# Nanobody design against an Archaeoglobales phage head-tail adaptor

Target, the phage head-tail adaptor or possibly one domain of it: MSFEHILEKRGYPVQIIKIQEVNNNGIIQRTESDPIQTKAIVQSLSKEELTYWRDLGYAKVQLKAYFRPDESIDVGDMVEIDGKRYHIKTFENHTAVGINGYKVAILGEEHDG

Starting nanobody, numbered sequentially rather than by an antibody scheme: QVQLQESGGGLVQPGGSLRLSCAASGSLFGGSTFGWYRQDPGKGRELVALIRPTDRTRYAGSVKGRFTISRDNAKNTVYLEMSSLKPEDTAVYYCNAVRYGEDPGLEQFWGQGTQVTVSS

Predicted starting complex, target first:
Amino acid sequence: MSFEHILEKRGYPVQIIKIQEVNNNGIIQRTESDPIQTKAIVQSLSKEELTYWRDLGYAKVQLKAYFRPDESIDVGDMVEIDGKRYHIKTFENHTAVGINGYKVAILGEEHDG
Amino acid sequence: QVQLQESGGGLVQPGGSLRLSCAASGSLFGGSTFGWYRQDPGKGRELVALIRPTDRTRYAGSVKGRFTISRDNAKNTVYLEMSSLKPEDTAVYYCNAVRYGEDPGLEQFWGQGTQVTVSS
Repeated sequence: MSFEHILEKRGYPVQIIKIQEVNNNGIIQRTESDPIQTKAIVQSLSKEELTYWRDLGYAKVQLKAYFRPDESIDVGDMVEIDGKRYHIKTFENHTAVGINGYKVAILGEEHDG
Repeated sequence: QVQLQESGGGLVQPGGSLRLSCAASGSLFGGSTFGWYRQDPGKGRELVALIRPTDRTRYAGSVKGRFTISRDNAKNTVYLEMSSLKPEDTAVYYCNAVRYGEDPGLEQFWGQGTQVTVSS
């Protein structure tokens, strides 16, 4: 399988919002980037995946999004899908050969504490 | 022939110690979350400890402070160091590896289990 080929043909349009916290004289300020247009394969988490992520401490996650391996994402960034924002709670890299790899981001809703 | 092989189980007295080992194929080792789970006869499987590829760990509350999960990358082996063992720790202990695979999707691998019995 070539993930980049699948992404080009079947990827869903999403936006990444990068979150940066800066210390300004002892006051922590959160800033959002302009939305970055990209593509991802977006899926609901399976029952097995919900169990796995719950066991790792992620109990309120709903979706996964597969990105190209060089997509700039970090924990705390947001992904907007069809106008709804999700937090990237964590992600894992699959980099078996590097050129066919991907990132899988695990997403929870913004207002889910 | 991707396999997980547990060893190190046995009979110990309360308060004793054991170290379980889980040998993994090299292709699983670098990218997987490894875990130890345990199961009493007739009960569901219970999480004991997890170690992510980043070496971040997580423990069940019932074993915190008594058990330590670790790994040795040179030996492709994950360990569970168990101390201050109690009769309630008696169970079959299973090694687990989880990763996102070549076809995007979650892959899980399980060992066959090793018996730990804590009894006087």

All structures and binding outcomes here are computer predictions, not measurements.

## CDR1 and CDR2 at the target helix

Step 1 makes R56S and R58Y in the binder's CDR2. R56 only grazes target Y58, while R58 hydrogen-bonds to the backbone of target D55 and rests against L56. Computed binding goes down, and the model cannot place the variant reliably. Losing the long arginine's reach to that backbone is a plausible cause, though the two mutations cannot be separated.

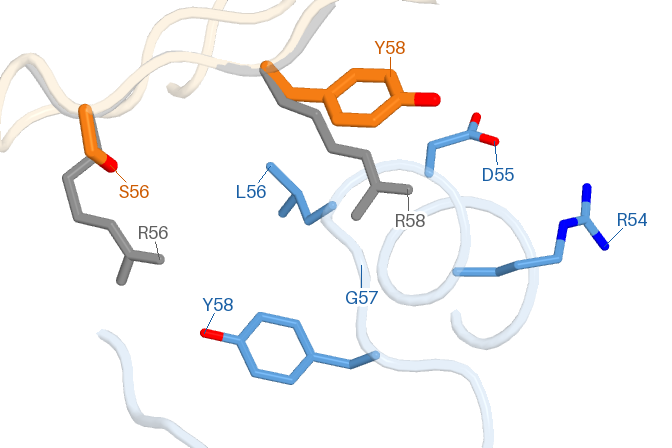
R56S and R58Y, overlaid on the earlier pose near target D55, L56 and Y58, with old side chains in gray, new ones in orange and target residues in blue. Here and below, any dashes link polar atoms that lie close in one sampled model; the description keeps to bonds found in a majority of the models.

Step 2 pairs T33S in CDR1 with L50G in CDR2. T33 lies against target Y52 and hydrogen-bonds to it, and L50 covers target D55 and L56. The variant is predicted to bind more weakly, with no dependable pose. Serine keeps a hydroxyl, but both mutations remove nonpolar bulk, which probably leaves the helix poorly covered.

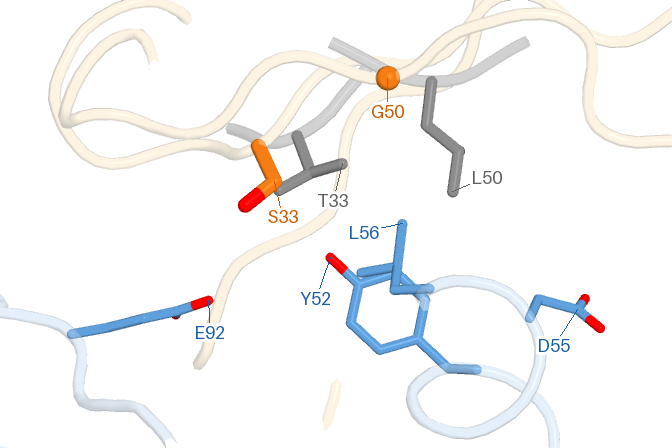
T33S and L50G beside target Y52, D55 and L56.

In step 3, T33H and R58H replace the binder's hydrogen-bond partners for target Y52 and the D55 backbone. The pair is computed to be unfavorable, and its placement is uncertain. Histidine can form hydrogen bonds, but it is bulkier than threonine and shorter than arginine, so it may miss the geometry at either site.

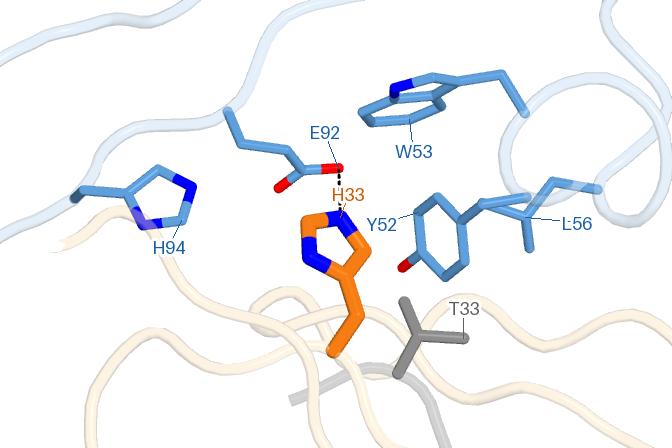
T33H with target Y52, W53 and L56 nearby.

## CDR3 between the helix and the sheet

Step 4 moves to CDR3 with P104N and L106W. P104 sits against target F3, Y66 and Y102, and L106 against the helix residues E48, E49 and Y52. By the model, this variant is less likely to bind. No clear pose emerges. Asparagine may loosen the loop and suit its aromatic neighbors poorly, or tryptophan may be too large for the helix face.

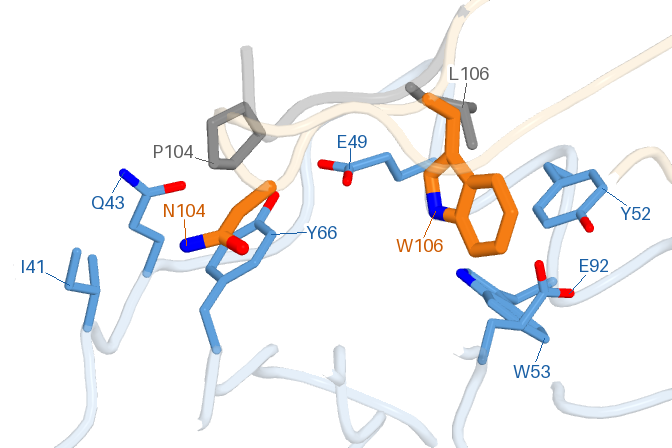
P104N and L106W, overlaid on the earlier pose among target E49, Y52, W53 and Y66.

Step 5 combines D103I and L106F. D103 has only a glancing contact with target M1, and L106 lies over target E48, E49 and Y52. Computed binding goes up, and this variant becomes the current lead. F106 keeps the same neighbors, while I103 brushes target M1 and Y102. A flat ring may cover Y52 and the glutamates' carbon chains better than leucine does, though exchanging a charge for a nonpolar group at 103 could also contribute.

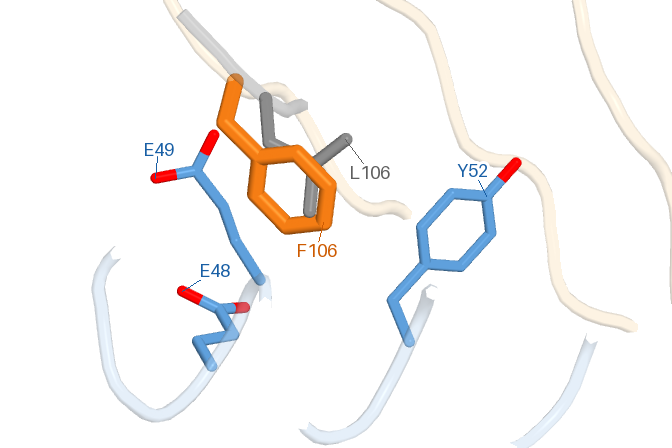
L106F against target E48, E49 and Y52.

Step 6 tries G31R in CDR1 with Y100W in CDR3. G31 just reaches target H94. Y100 is deeply engaged: it hydrogen-bonds to target E49 and W53, bonds through its backbone to H94 and Y102, and nestles among these residues, Y66 and V104. The pair is predicted to bind more weakly than the current lead.

R31 now leans on target V97, and W100 still contacts W53, Y66, H94 and V104, but without the tyrosine's hydrogen bonds. Binder G105 gains a backbone bond to target Y66, while binder R52 loses its bond to T90. In this pose, the larger ring seems not to make up for the lost polar contacts.

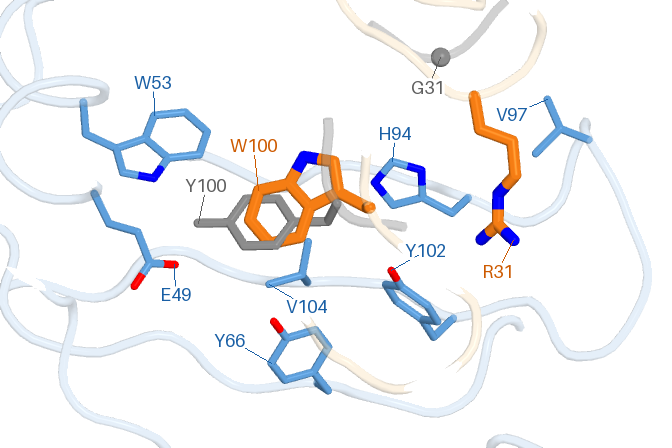
Y100W and G31R with target E49, W53, Y66, H94, V97 and V104.

Step 7 pairs G30S with Y100W. G30 has no lasting contact with the target, whereas Y100 bonds to E49 and W53 on the target helix. Computed binding goes down sharply, and the model finds no convincing pose. The contacts do not explain why this pair fares worse than the previous one, though glycine may permit a CDR1 shape that serine disfavors.

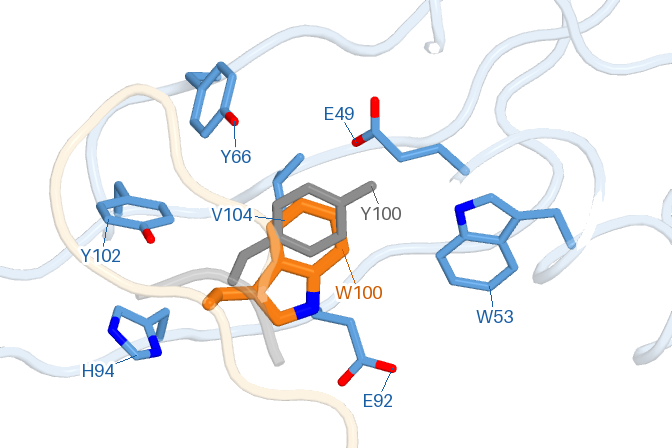
Y100W among target E49, W53, Y66, H94 and Y102.

## CDR2 and the aromatic residues of CDR3

Step 8 makes R56S and F106K. R56 skims target Y58, and F106 covers target E48, E49 and Y52. The result is computed to be strongly unfavorable, with no settled pose. Lysine might seem a match for the glutamates, but this spot probably rewards nonpolar coverage more than charge. R56S also appears in step 1, so it may share the blame.

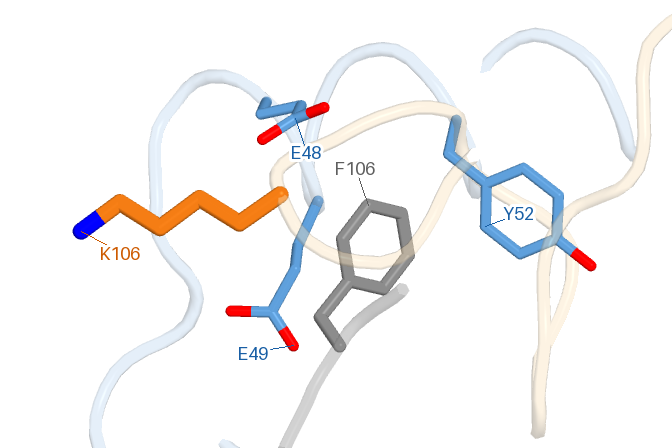
F106K, overlaid on the earlier pose at target E48, E49 and Y52.

Step 9 introduces R58P and Y100F. R58 bonds to the backbone of target D55, and Y100 bonds to target E49 and W53. The variant is far less likely to bind, by the model, and cannot be positioned with confidence. Neither new side chain can form a hydrogen bond, and proline may also distort the binder's backbone.

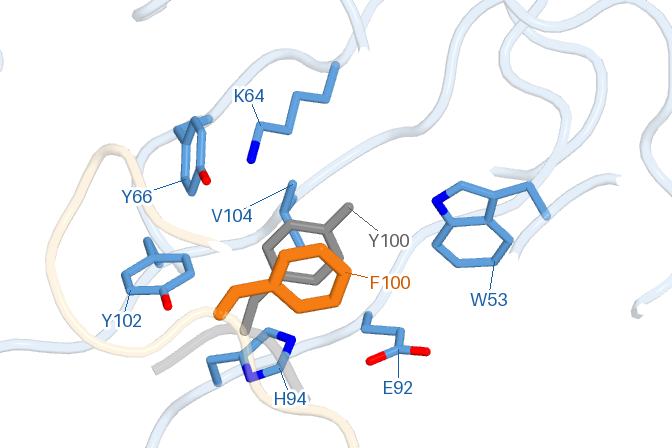
Y100F with target W53, Y66, H94, Y102 and V104.

In step 10, R58M and F106T alter opposite ends of the helix contact, R58 at target D55 and L56, and F106 at E48, E49 and Y52. The prediction is for much weaker binding, without a reliable pose. Methionine keeps much of arginine's length but not its hydrogen-bond donors, and threonine offers far less surface than phenylalanine. Either loss could matter.

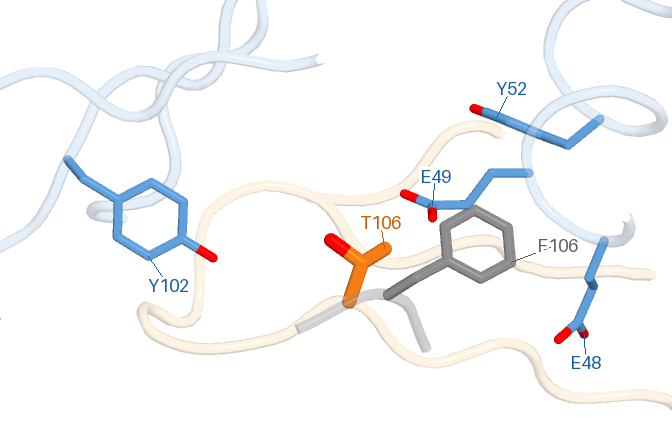
F106T, overlaid on the earlier pose near target E48, E49 and Y52.

Step 11 tests R52L and Y100P. Binder R52 forms a salt bridge with target E92, hydrogen-bonds to Y58 and T90, and lies along L56. Y100 fills the space around target W53 and V104. Computed binding drops steeply, and the placement becomes unclear. Leucine cannot pair with E92, and proline has neither an aromatic ring nor a backbone NH, so two anchors are probably lost together.

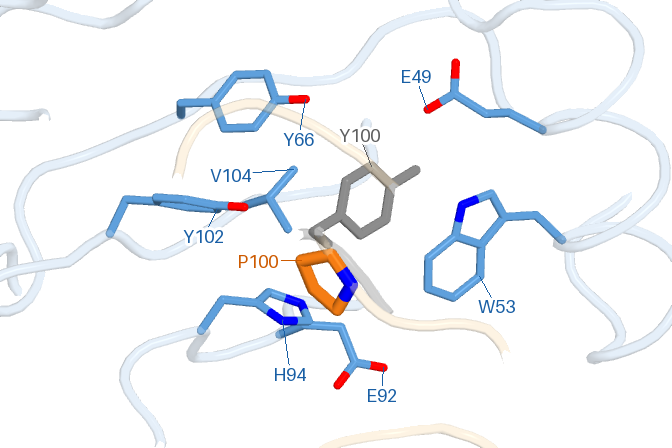
Y100P, overlaid on the earlier pose among target E49, W53, H94 and V104.

## The CDR3 loop and its neighbors

Step 12 makes E102Y and G105K. Binder E102 lightly touches target Y102, and G105 skims target Y66 and Y102. Computed binding is essentially unchanged, so the current lead stays. The new tyrosine hydrogen-bonds to the backbone of target M1 and rests on N100, while K105 only brushes Y66. These positions appear tolerant, and the added contacts may be too peripheral to help.

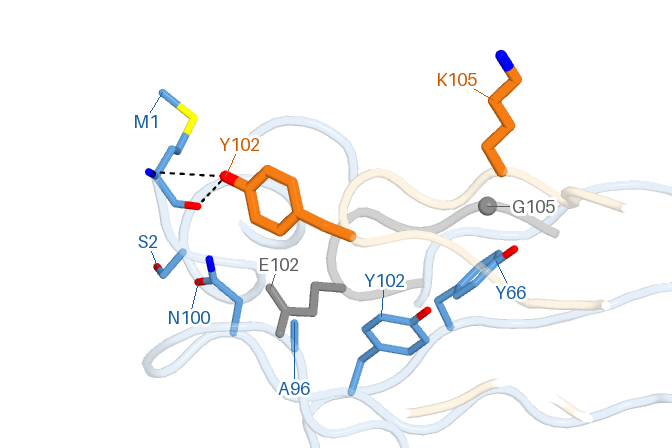
E102Y and G105K near target M1, Y66, N100 and Y102.

Step 13 brings L50D and Y100R. L50 covers target D55 and L56, and Y100 sits among target W53, Y66 and V104. The model makes this variant much less likely to bind and gives it no trustworthy pose. Aspartate would face the like-charged D55, and arginine would bring a charge into a largely aromatic and nonpolar site, so both are plausible liabilities.

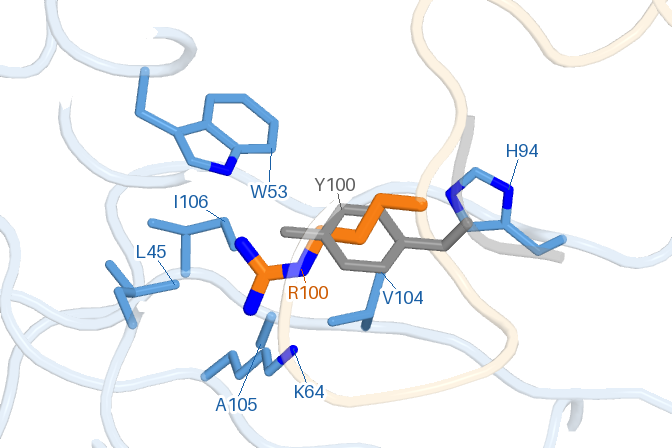
Y100R, overlaid on the earlier pose near target W53, K64, V104 and I106.

Step 14 combines V98Y and I103T. V98 rests against target Y52, and I103 grazes target M1 and Y102. This is computed to be unfavorable. Y98 still contacts Y52 and gains no new partner, T103 brushes target I6 and Y102, and binder R52 loses its hydrogen bond to T90. The larger residue at 98 may shift the binder slightly, or 103 may prefer a nonpolar side chain.

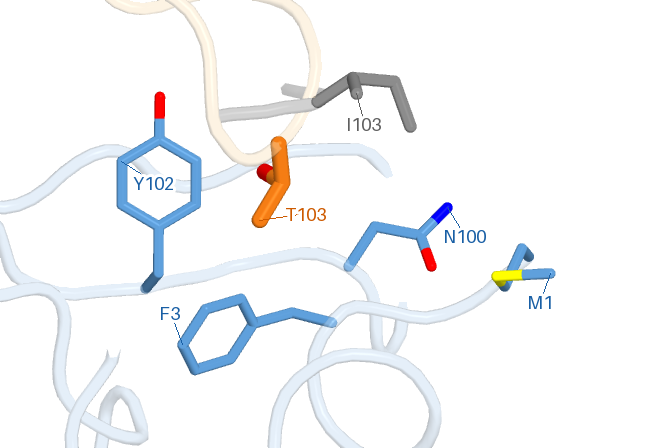
I103T beside target M1, F3 and Y102.

Step 15 pairs Y100W with P104Y. Y100 hydrogen-bonds to target E49 and W53 and, through its backbone, to H94 and Y102. P104 lies against target F3, Y66 and Y102. The variant is predicted to bind more tightly and takes over as the current lead.

W100 now sits against target W53, F91, E92, V104 and I106, with a backbone bond to K64. Y104 only skims target I6, R10, I41, Q43 and Y66. Binder E102 and G105 gain backbone bonds to target Y66 and K64 respectively, and I103 settles against Y66. Since Y100W accompanies losses in steps 6 and 7, its value seems to depend on context. Replacing the rigid proline may let the loop rearrange and seat the tryptophan differently.

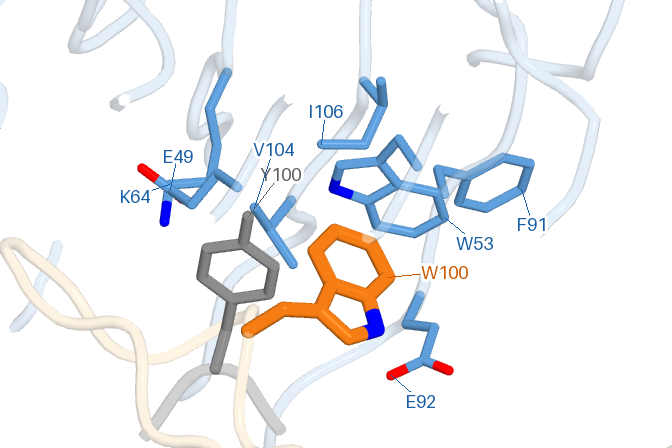
Y100W among target W53, K64, F91, E92, V104 and I106.

## The flanks of the interface

Step 16 makes P53V in CDR2 and F106V in CDR3. P53 is at the edge of contact with target E92, and F106 covers target E48, E49 and Y52. Computed binding falls a long way, leaving no well-defined pose. Valine is nonpolar but may be too short to span the helix face, and removing the proline could unsettle the neighboring binder R52.

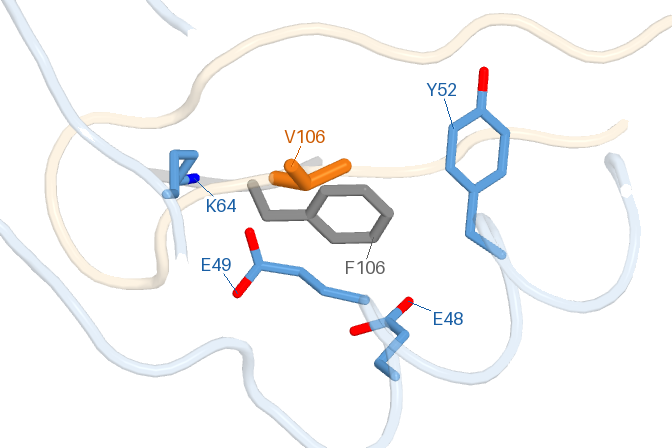
F106V, overlaid on the earlier pose by target E48, E49 and Y52.

Step 17 tries E102S and Q108R in CDR3. E102 bonds through its backbone to target Y66, and Q108 only just reaches target E48 and Y52. The pair is computed to be favorable and is carried forward as the current lead.

S102 keeps the backbone bond, and R108 forms a salt bridge with target E48. Binder T33 regains its contact and hydrogen bond with target Y52, and Y37 its bond to D55. In exchange, binder R58 loses a bond to the backbone of target L56, W100 its contact with F91, and G105 its bond to K64. The salt bridge is a likely contributor, although removing a negative charge near this acidic surface may help too.

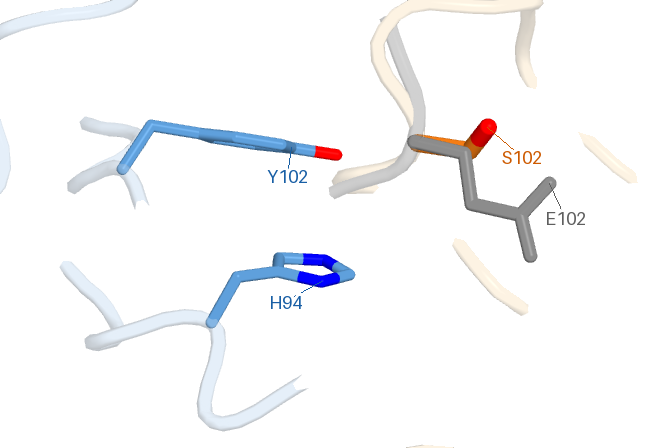
E102S with target H94 and Y102.

Step 18 makes L28I and G31R in CDR1, where neither original residue holds a persistent contact with the target. The variant is about as likely to bind as before, by the model, and is not kept. I28 stays out of contact, while R31 rests on target H94. Binder R58 gains a bond to the backbone of target R54, but binder R52 loses its salt bridge with E92, so gains and losses may cancel.

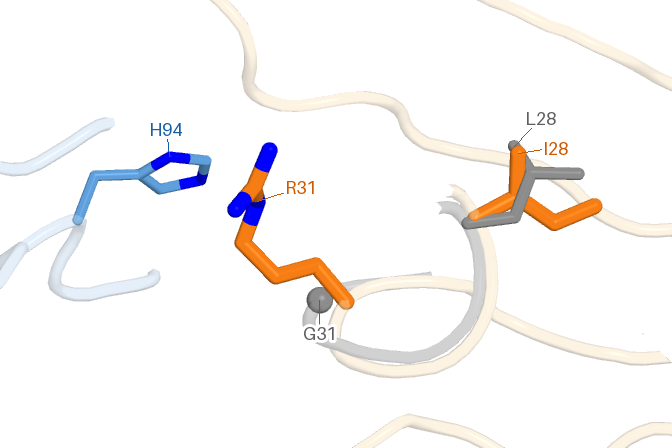
G31R and L28I, with target H94.

## What the target wants from a binder

The best design overall comes from step 17 and carries Y100W, E102S, D103I, P104Y, L106F and Q108R, all in CDR3. It is predicted to bind far more tightly than the starting nanobody, with moderate confidence in the modelled interface.

Final sequence: QVQLQESGGGLVQPGGSLRLSCAASGSLFGGSTFGWYRQDPGKGRELVALIRPTDRTRYAGSVKGRFTISRDNAKNTVYLEMSSLKPEDTAVYYCNAVRWGSIYGFERFWGQGTQVTVSS

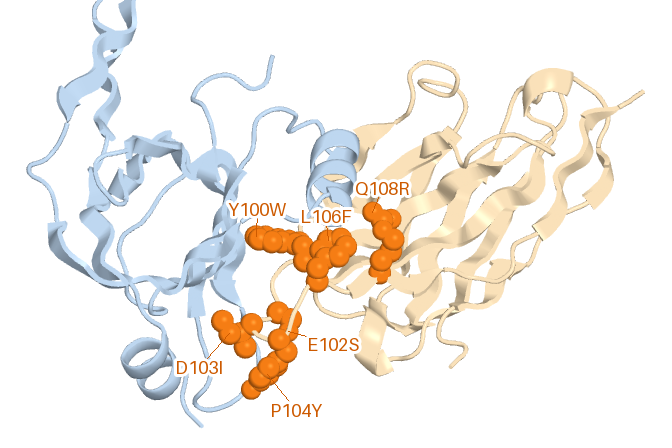
The whole final complex, with the target in pale blue, the binder in pale orange and side chains that differ from the start as orange spheres.

Mutations were always tested in pairs, so preferences at single positions are inferences. The predictions favor a large aromatic residue at binder position 100, between the target's helix and sheet. In the final design, W100 contacts target Y52, W53, K64, E92, V104, A105 and I106 and hydrogen-bonds to E92. Tryptophan is favored only alongside P104Y, whose tyrosine makes little contact itself. The backbone of binder residues 100 to 103 bonds to target K64, Y66 and Y102, and nonpolar I103 lies against the two tyrosines.

Along the target helix, the model favors phenylalanine at binder position 106 over E48, E49 and Y52, with R108 pairing with E48. Small T33 and V98 flank target Y52, while L47 and L50 cover D55 and Y37 hydrogen-bonds to it. Binder R52 and R58 look worth keeping for their reach to target E92, T90 and the D55 backbone. Every variant that replaces either one loses its pose.

The predictions argue against variants with small, charged or oversized residues at binder position 106, glycine or aspartate at 50, and proline or arginine at 100. Positions 28, 31, 102 and 105 appear more tolerant, but adding side-chain contacts at these edges brings no computed gain in the pairs tried.